# Side-chain swaps in a nanobody against a DUF732 protein

A phenylalanine in a glycine- and proline-rich loop is the landmark of this site, its ring surrounded by nanobody side chains. The target is a DUF732 domain-containing protein from Mycobacteriaceae, possibly just one domain of it.

Target sequence: MNWILRTAALAGVASMALLCGPPAHADDASYIAALDANGVFRSGPPNARLSAGHRFCNQLRSGATVDQVVDAYARRPSFGGPSMVDDLTVNLRPVIDIAQHELCPDTLT

Starting nanobody: QLQLVESGGGLVQAGGSMRLSCAASRNMDIRIHGWHRQAPGKQRELVAKIGRRSTYYADSVKGRFTISRDNTKNTVYLQMNSLKVEDTAVYYCAADIIFEDDDYWGQGTQVTVSS

Computed backbone of the complex, before any changes:
Amino acid sequence: MNWILRTAALAGVASMALLCGPPAHADDASYIAALDANGVFRSGPPNARLSAGHRFCNQLRSGATVDQVVDAYARRPSFGGPSMVDDLTVNLRPVIDIAQHELCPDTLT
Amino acid sequence: QLQLVESGGGLVQAGGSMRLSCAASRNMDIRIHGWHRQAPGKQRELVAKIGRRSTYYADSVKGRFTISRDNTKNTVYLQMNSLKVEDTAVYYCAADIIFEDDDYWGQGTQVTVSS
Repeated sequence: MNWILRTAALAGVASMALLCGPPAHADDASYIAALDANGVFRSGPPNARLSAGHRFCNQLRSGATVDQVVDAYARRPSFGGPSMVDDLTVNLRPVIDIAQHELCPDTLT
Repeated sequence: QLQLVESGGGLVQAGGSMRLSCAASRNMDIRIHGWHRQAPGKQRELVAKIGRRSTYYADSVKGRFTISRDNTKNTVYLQMNSLKVEDTAVYYCAADIIFEDDDYWGQGTQVTVSS
């Protein structure tokens, strides 16, 4: 990606970036597209799935392992009260892998 | 969007029984269903939760209330036995959907237990 910075026009590119702004990140769109290609993770609107991906990334950046992220999600308390470690039939590992590649590649070490 | 519709509420005498139903408007990846209630002047409180293989009951209703689930109808039930005046509340159905930040809530159904 360093070659892109070399080719960017100085003031002109900066003005274009300010006017157009970085909208929703391109990584966000590629993450949703990758989830859709899997066909099993279409519950709820795209914004909700995207928010979940960013939460996984935030946990990983805070030092959690993938196993810890999966466990924390499965133990998430709903509506208050104690956590229910219920059978989570959705395999989260492919989702977290897609999130790491599309949203937070810095967590792939 | 998912909608939760409660039914079965009404007036019942103390010691009586009532069954609440909560129908989900469409098939979704619901992880956990729950029932909450809010009595006059009180905070909303959890009554019961049901997942695929486990249940939870608040101490105040344990042994008297039973939560159950019919996955073929996307419906959760709350069987309430040995009702007391203190069970008078608006009862809310709730759902935790996989990957959703926010829980979904029904509009509520009134349960009134008269002495």

Every structure here, and every gain or loss, is a computational estimate rather than a measurement. Numbering runs sequentially along each chain, without an antibody scheme.

That phenylalanine, target F79, initially meets binder I32, H36, K49, A94, D96 and D103. Nearby, binder F99 lies against a largely nonpolar patch that includes target F41, A52 and V95. Each mutant is compared with the parent sequence, the best design so far. All swaps are in the binder.

## Y56→Q + I98→L

What do glutamine in CDR2 and leucine in CDR3 do? The mutant ranks worse and is set aside. In the parent sequence, Y56 rests on target P82 and I98 on target V90. Aromatic rings pack well against proline, so losing tyrosine may matter, but the mutant cannot be placed reliably enough to tell.

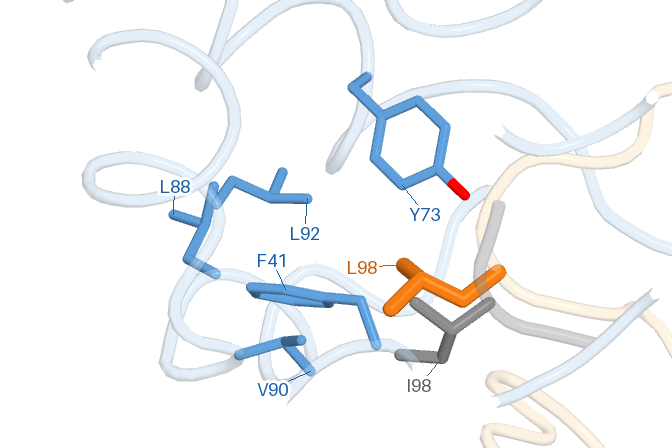
I98→L near target F41, Y73 and V90, with the old side chain gray, the new one orange and target residues blue. Only one of the repeated predictions is pictured each time, with dashes for its possible hydrogen bonds; the description keeps to bonds found in a majority of the models.

## G34→Y + E100→W

How does the site respond to aromatic rings at 34 and 100? Predicted affinity decreases sharply, and neither swap is kept. G34 in CDR1 grazes target F79, while E100 in CDR3 lies against target A48. Crowding by the larger side chains is plausible, though there is no dependable model of the mutant complex.

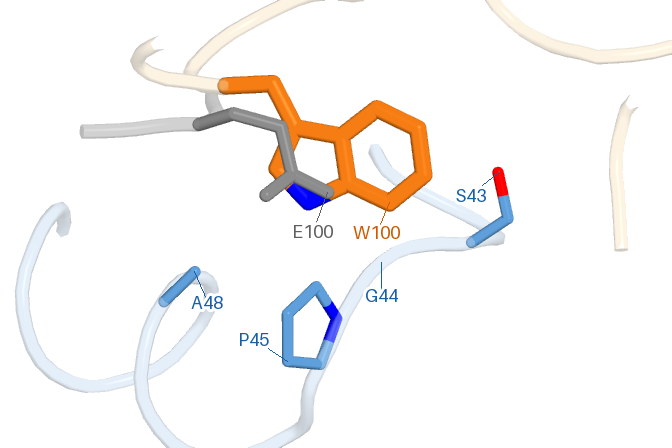
E100→W beside target S43, G44, P45 and A48.

## H33→M + D101→E

What follows from methionine at 33 and a longer acid at 101? The modelled interface improves, making this the parent sequence. M33, like the histidine, only brushes target F79. E101 keeps the salt bridge to target R55 and also packs against it, perhaps thanks to its extra methylene. Binder L46 and D103 gain contacts with target F79, and neither swap can be credited alone.

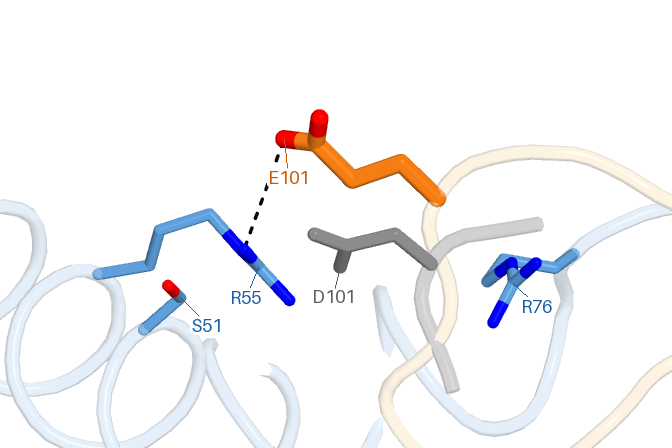
D101→E with target S51, R55 and R76.

## I98→L + F99→H

How do leucine and histidine fare side by side in CDR3? The pair ranks better and is carried forward. L98 keeps isoleucine's contact with target F41 and adds target Y73, possibly because it branches farther from the backbone. H99 touches less of the nonpolar patch than phenylalanine, so its contacts do not explain the gain. Elsewhere, binder M28 reaches target P45, and binder R31 hydrogen-bonds to the backbone of target L88.

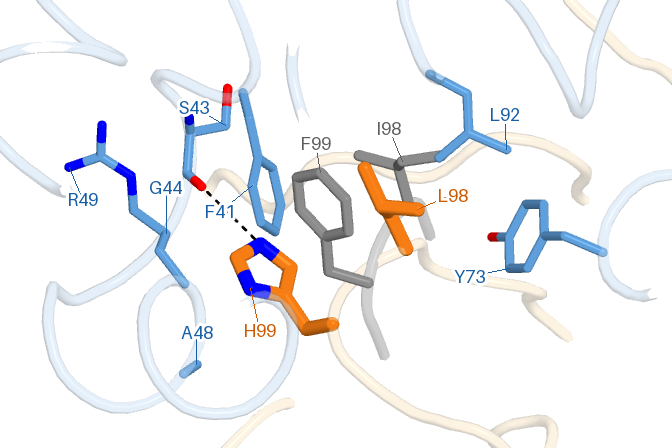
I98→L and F99→H among target F41, A48, R49 and Y73.

## M28→Y + L98→I

What if CDR1 takes a tyrosine while 98 returns to isoleucine? The calculation strongly disfavors this, so the parent sequence stands. Y28 covers target G44 as well as P45, but binder N27 loses its backbone hydrogen bond to that glycine. I98 trades packing on target Y73 for a backbone hydrogen bond, which may be a poor exchange.

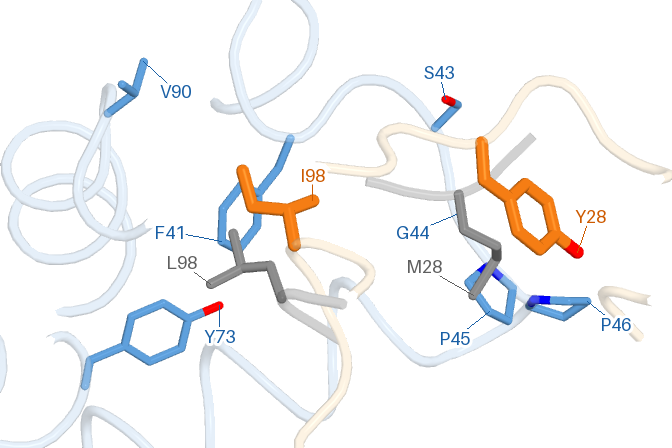
M28→Y and L98→I with target F41, G44, P45 and Y73.

## R26→A + A95→M

What comes of shortening 26 and lengthening 95? Predicted affinity decreases, and both swaps are dropped. R26 packs against target P45 and A95 skims target F79, whereas their replacements only graze target S43. The nanobody shifts, separating binder M28 from target P45. Extra bulk at the base of CDR3 could contribute to that movement.

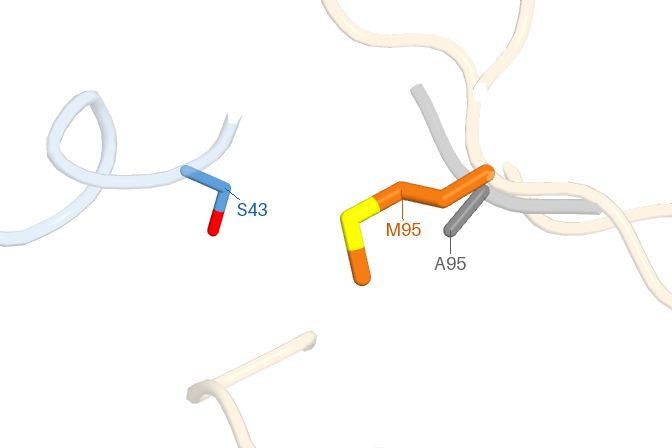
A95→M near target S43, with the old binder laid onto the new pose.

## M28→Y + H99→F

How does tyrosine at 28 fare alongside phenylalanine at 99? This combination is favored by the calculation and becomes the parent sequence. Y28 again spans target G44 and P45. F99 gives up histidine's contact with target F41 but adds target R49, A52 and V95, a surface suited to a nonpolar ring. Binder S54 also gains a backbone hydrogen bond to target D87.

Y28 has now appeared in both a loss and a gain, as has L98, so their value seems to depend on the accompanying residues.

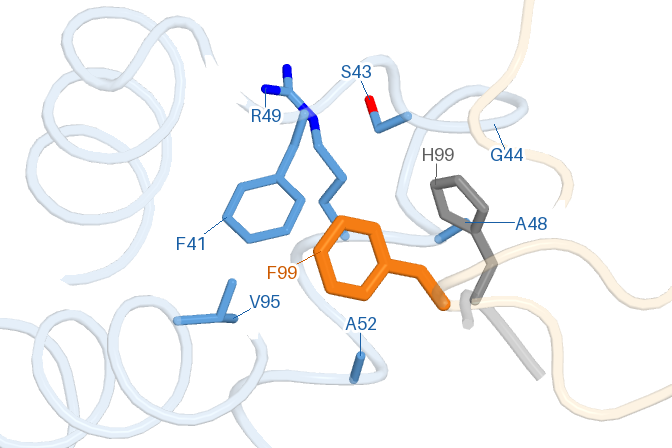
H99→F against target A48, R49, A52 and V95.

## A94→L + A95→L

What happens when leucines replace the alanines at the base of CDR3? The mutant ranks far worse and is discarded. A94 sits against target F79, with A95 at the fringe of that contact. Leucines may take space the ring needs, although no reliable bound arrangement emerges to confirm it.

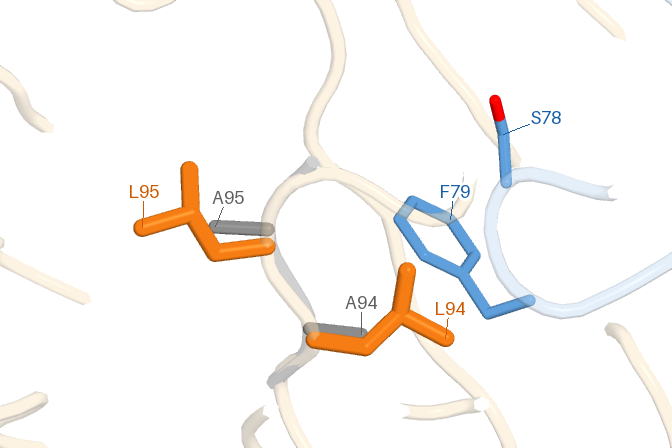
A94→L and A95→L near target S78 and F79, with the mutant laid onto the earlier design's pose.

## R31→L + G34→M

What does a more hydrophobic CDR1 bring? The modelled interface deteriorates markedly, leaving the parent sequence in place. L31 finds packing on target F41, Y73, L88 and N91, but its side chain cannot replace arginine's hydrogen bonds to the backbone of target L88 and V90. M34 presses on target F79, whose backbone loses its hydrogen bond with binder H36. The new packing apparently fails to repay the lost polar contacts.

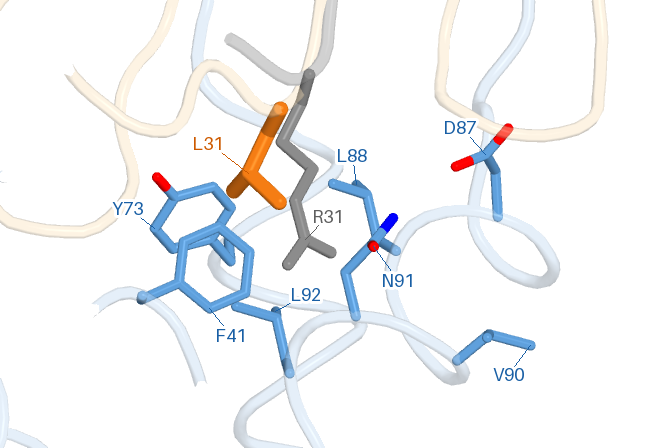
R31→L among target F41, Y73, L88, V90 and N91.

## S54→Y + D103→S

How do tyrosine at 54 and serine at 103 compare with the parent sequence? They rank far worse and are not retained. S54 in CDR2 hydrogen-bonds to target D87 through both backbone and side chain, while Y54 lies against target D86 instead. S103 in CDR3 still touches target F79 but lacks aspartate's hydrogen bond to its backbone. Either loss could matter.

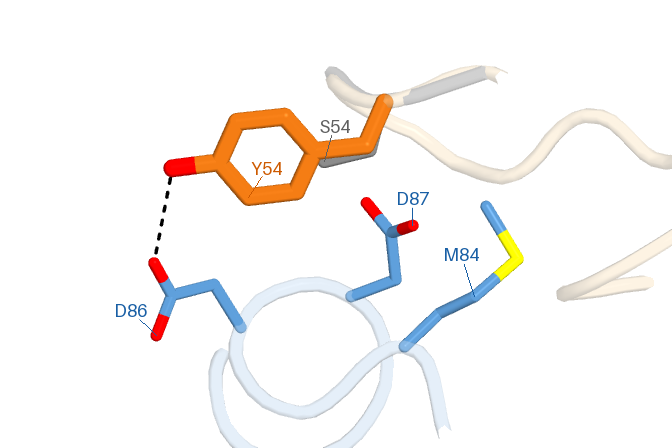
S54→Y beside target M84, D86 and D87.

## D29→S + D103→H

What is the effect of exchanging these aspartates for serine and histidine? Predicted affinity decreases steeply, so both aspartates stay. D29 has only glancing contacts, and S29 adds a backbone hydrogen bond to target S43. H103 preserves packing on target S78 and F79 but loses the hydrogen bond to that loop. This may be part of the cost, along with binder R31 letting go of target V90.

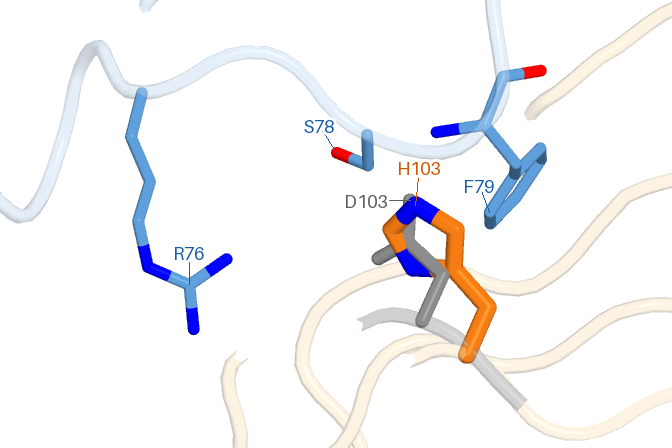
D103→H with target R76, S78 and F79.

## R31→P + Y56→E

Where do proline at 31 and glutamate at 56 leave the design? It is heavily disfavored, and the parent sequence continues. P31 touches target L88 but cannot donate arginine's hydrogen bonds. E56 bonds to target S83 in place of tyrosine's packing on target P82. Binder H36 and K49 also lose hydrogen bonds to the backbone of target F79 and S78, respectively, suggesting an altered grip on the loop.

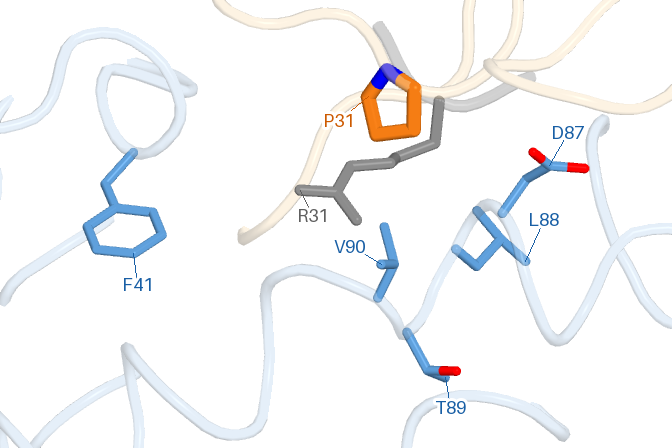
R31→P near target D87, L88, T89 and V90.

## Y28→S + S54→F

What if 28 gives up a ring and 54 acquires one? The modelled interface deteriorates greatly, and neither swap survives. S28 makes no lasting contact, where tyrosine covered target G44 and P45. F54 packs along target M84, V85 and D86 but forfeits the hydrogen bonds to target D87. Both aromatic swaps at 54 lose these bonds, which suggests that serine fits better.

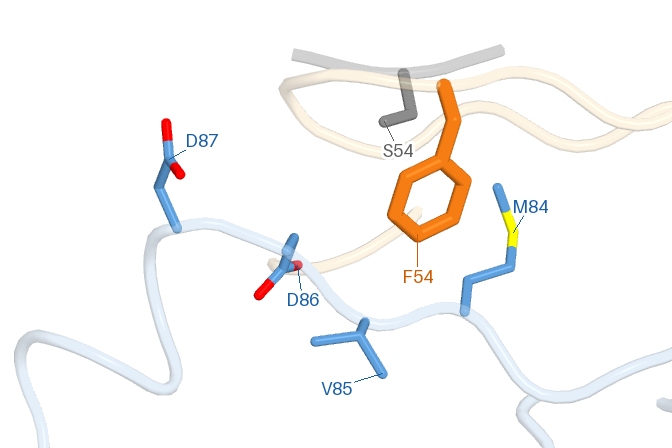
S54→F alongside target M84, V85, D86 and D87.

## R31→A + D103→F

How does alanine at 31 combine with phenylalanine at 103? The mutant ranks worse and is not adopted. A31 merely brushes target D87, without arginine's bonds to the target backbone. F103 loses the hydrogen bond to target F79 but extends its packing to target R76. That may soften the loss relative to other swaps at 103, though their partner swaps differ.

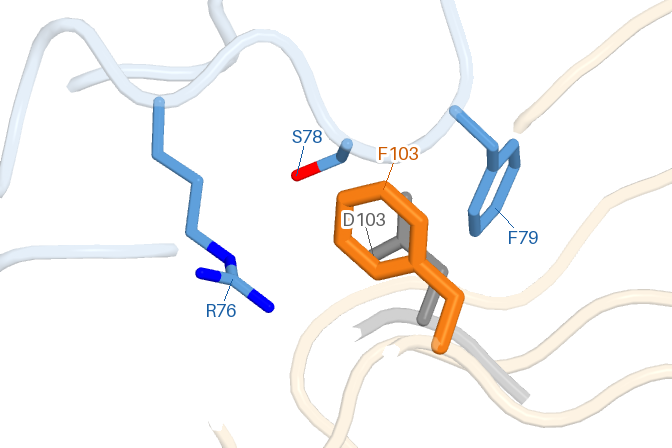
D103→F next to target R76, S78 and F79.

## I32→Y + M33→L

What do tyrosine and leucine do as neighbors in CDR1? Predicted affinity decreases, so the parent sequence is unchanged. Y32 keeps target S78, F79 and M84 and bonds to the backbone of the last, but exchanges target D87 and L88 for D86. L33 stays peripheral, like methionine. Binder R31 switches from the backbone of target L88 and V90 to that of Y73 and A74, perhaps displaced by the larger ring.

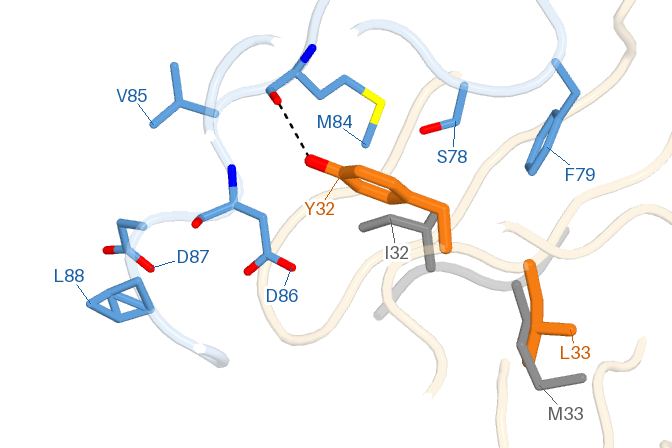
I32→Y and M33→L with target S78, F79, M84, D86 and L88.

## Y28→A + Y56→N

What results when these tyrosines become alanine and asparagine? The calculation strongly disfavors the pair, and it is dropped. A28 only skims target S43, and N56 has no stable partner. Packing on target P45 and P82 disappears from these positions, consistent with useful ring-to-proline contacts, although their separate contributions are unknown.

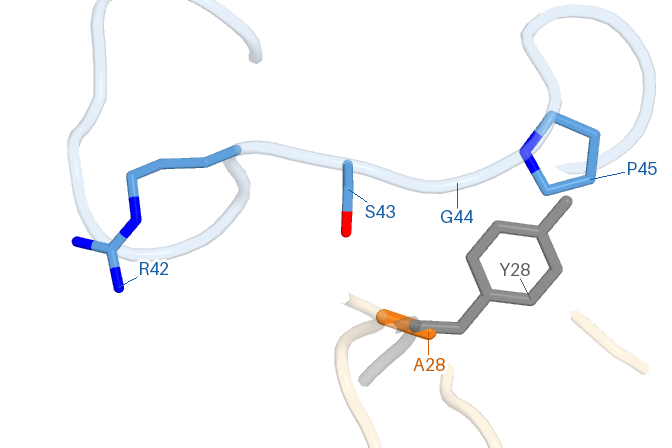
Y28→A near target R42, S43, G44 and P45.

## What this target wants from a binder

The best design carries M28→Y + H33→M + I98→L + D101→E, with F99 restored. It ranks far better than the start, and its interface is predicted with moderate confidence.

Final nanobody: QLQLVESGGGLVQAGGSMRLSCAASRNYDIRIMGWHRQAPGKQRELVAKIGRRSTYYADSVKGRFTISRDNTKNTVYLQMNSLKVEDTAVYYCAADILFEEDDYWGQGTQVTVSS

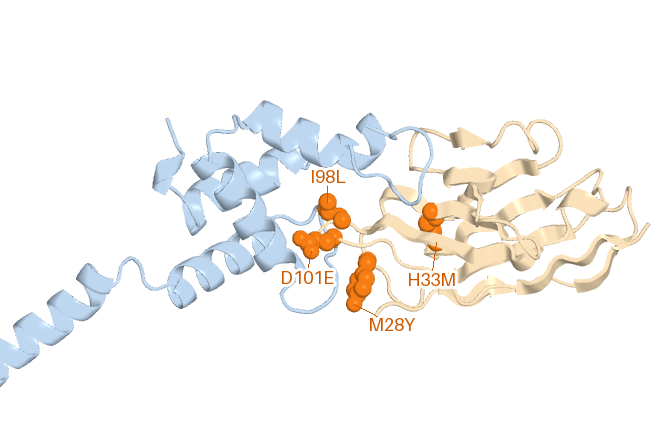
The whole final complex, with the target pale blue, the binder pale orange and side chains that differ from the start as orange spheres.

The predictions favor enclosing target F79 with binder I32, H36, L46, K49, A94, D103 and W105, while H36, K49 and D103 hydrogen-bond to the target loop's backbone. They also favor nonpolar CDR3 side chains, with L98 on target F41 and Y73, and F99 on target A48, A52 and V95, although histidine at 99 is tolerated in one combination.

Around this core, the preferred model sets binder Y28 and Y56 against target prolines. Binder R31 donates hydrogen bonds to the target backbone, and the small hydroxyl side chain of S54 meets target D87. Acids at binder 96 and 101 pair with target R76 and R55.

The predictions disfavor mutants that add bulk at binder 32, 34, 54, 94 or 95, put small or polar nonaromatic residues at 28 or 56, or replace R31 or D103. Because every swap comes with a partner, these preferences are inferences from combinations.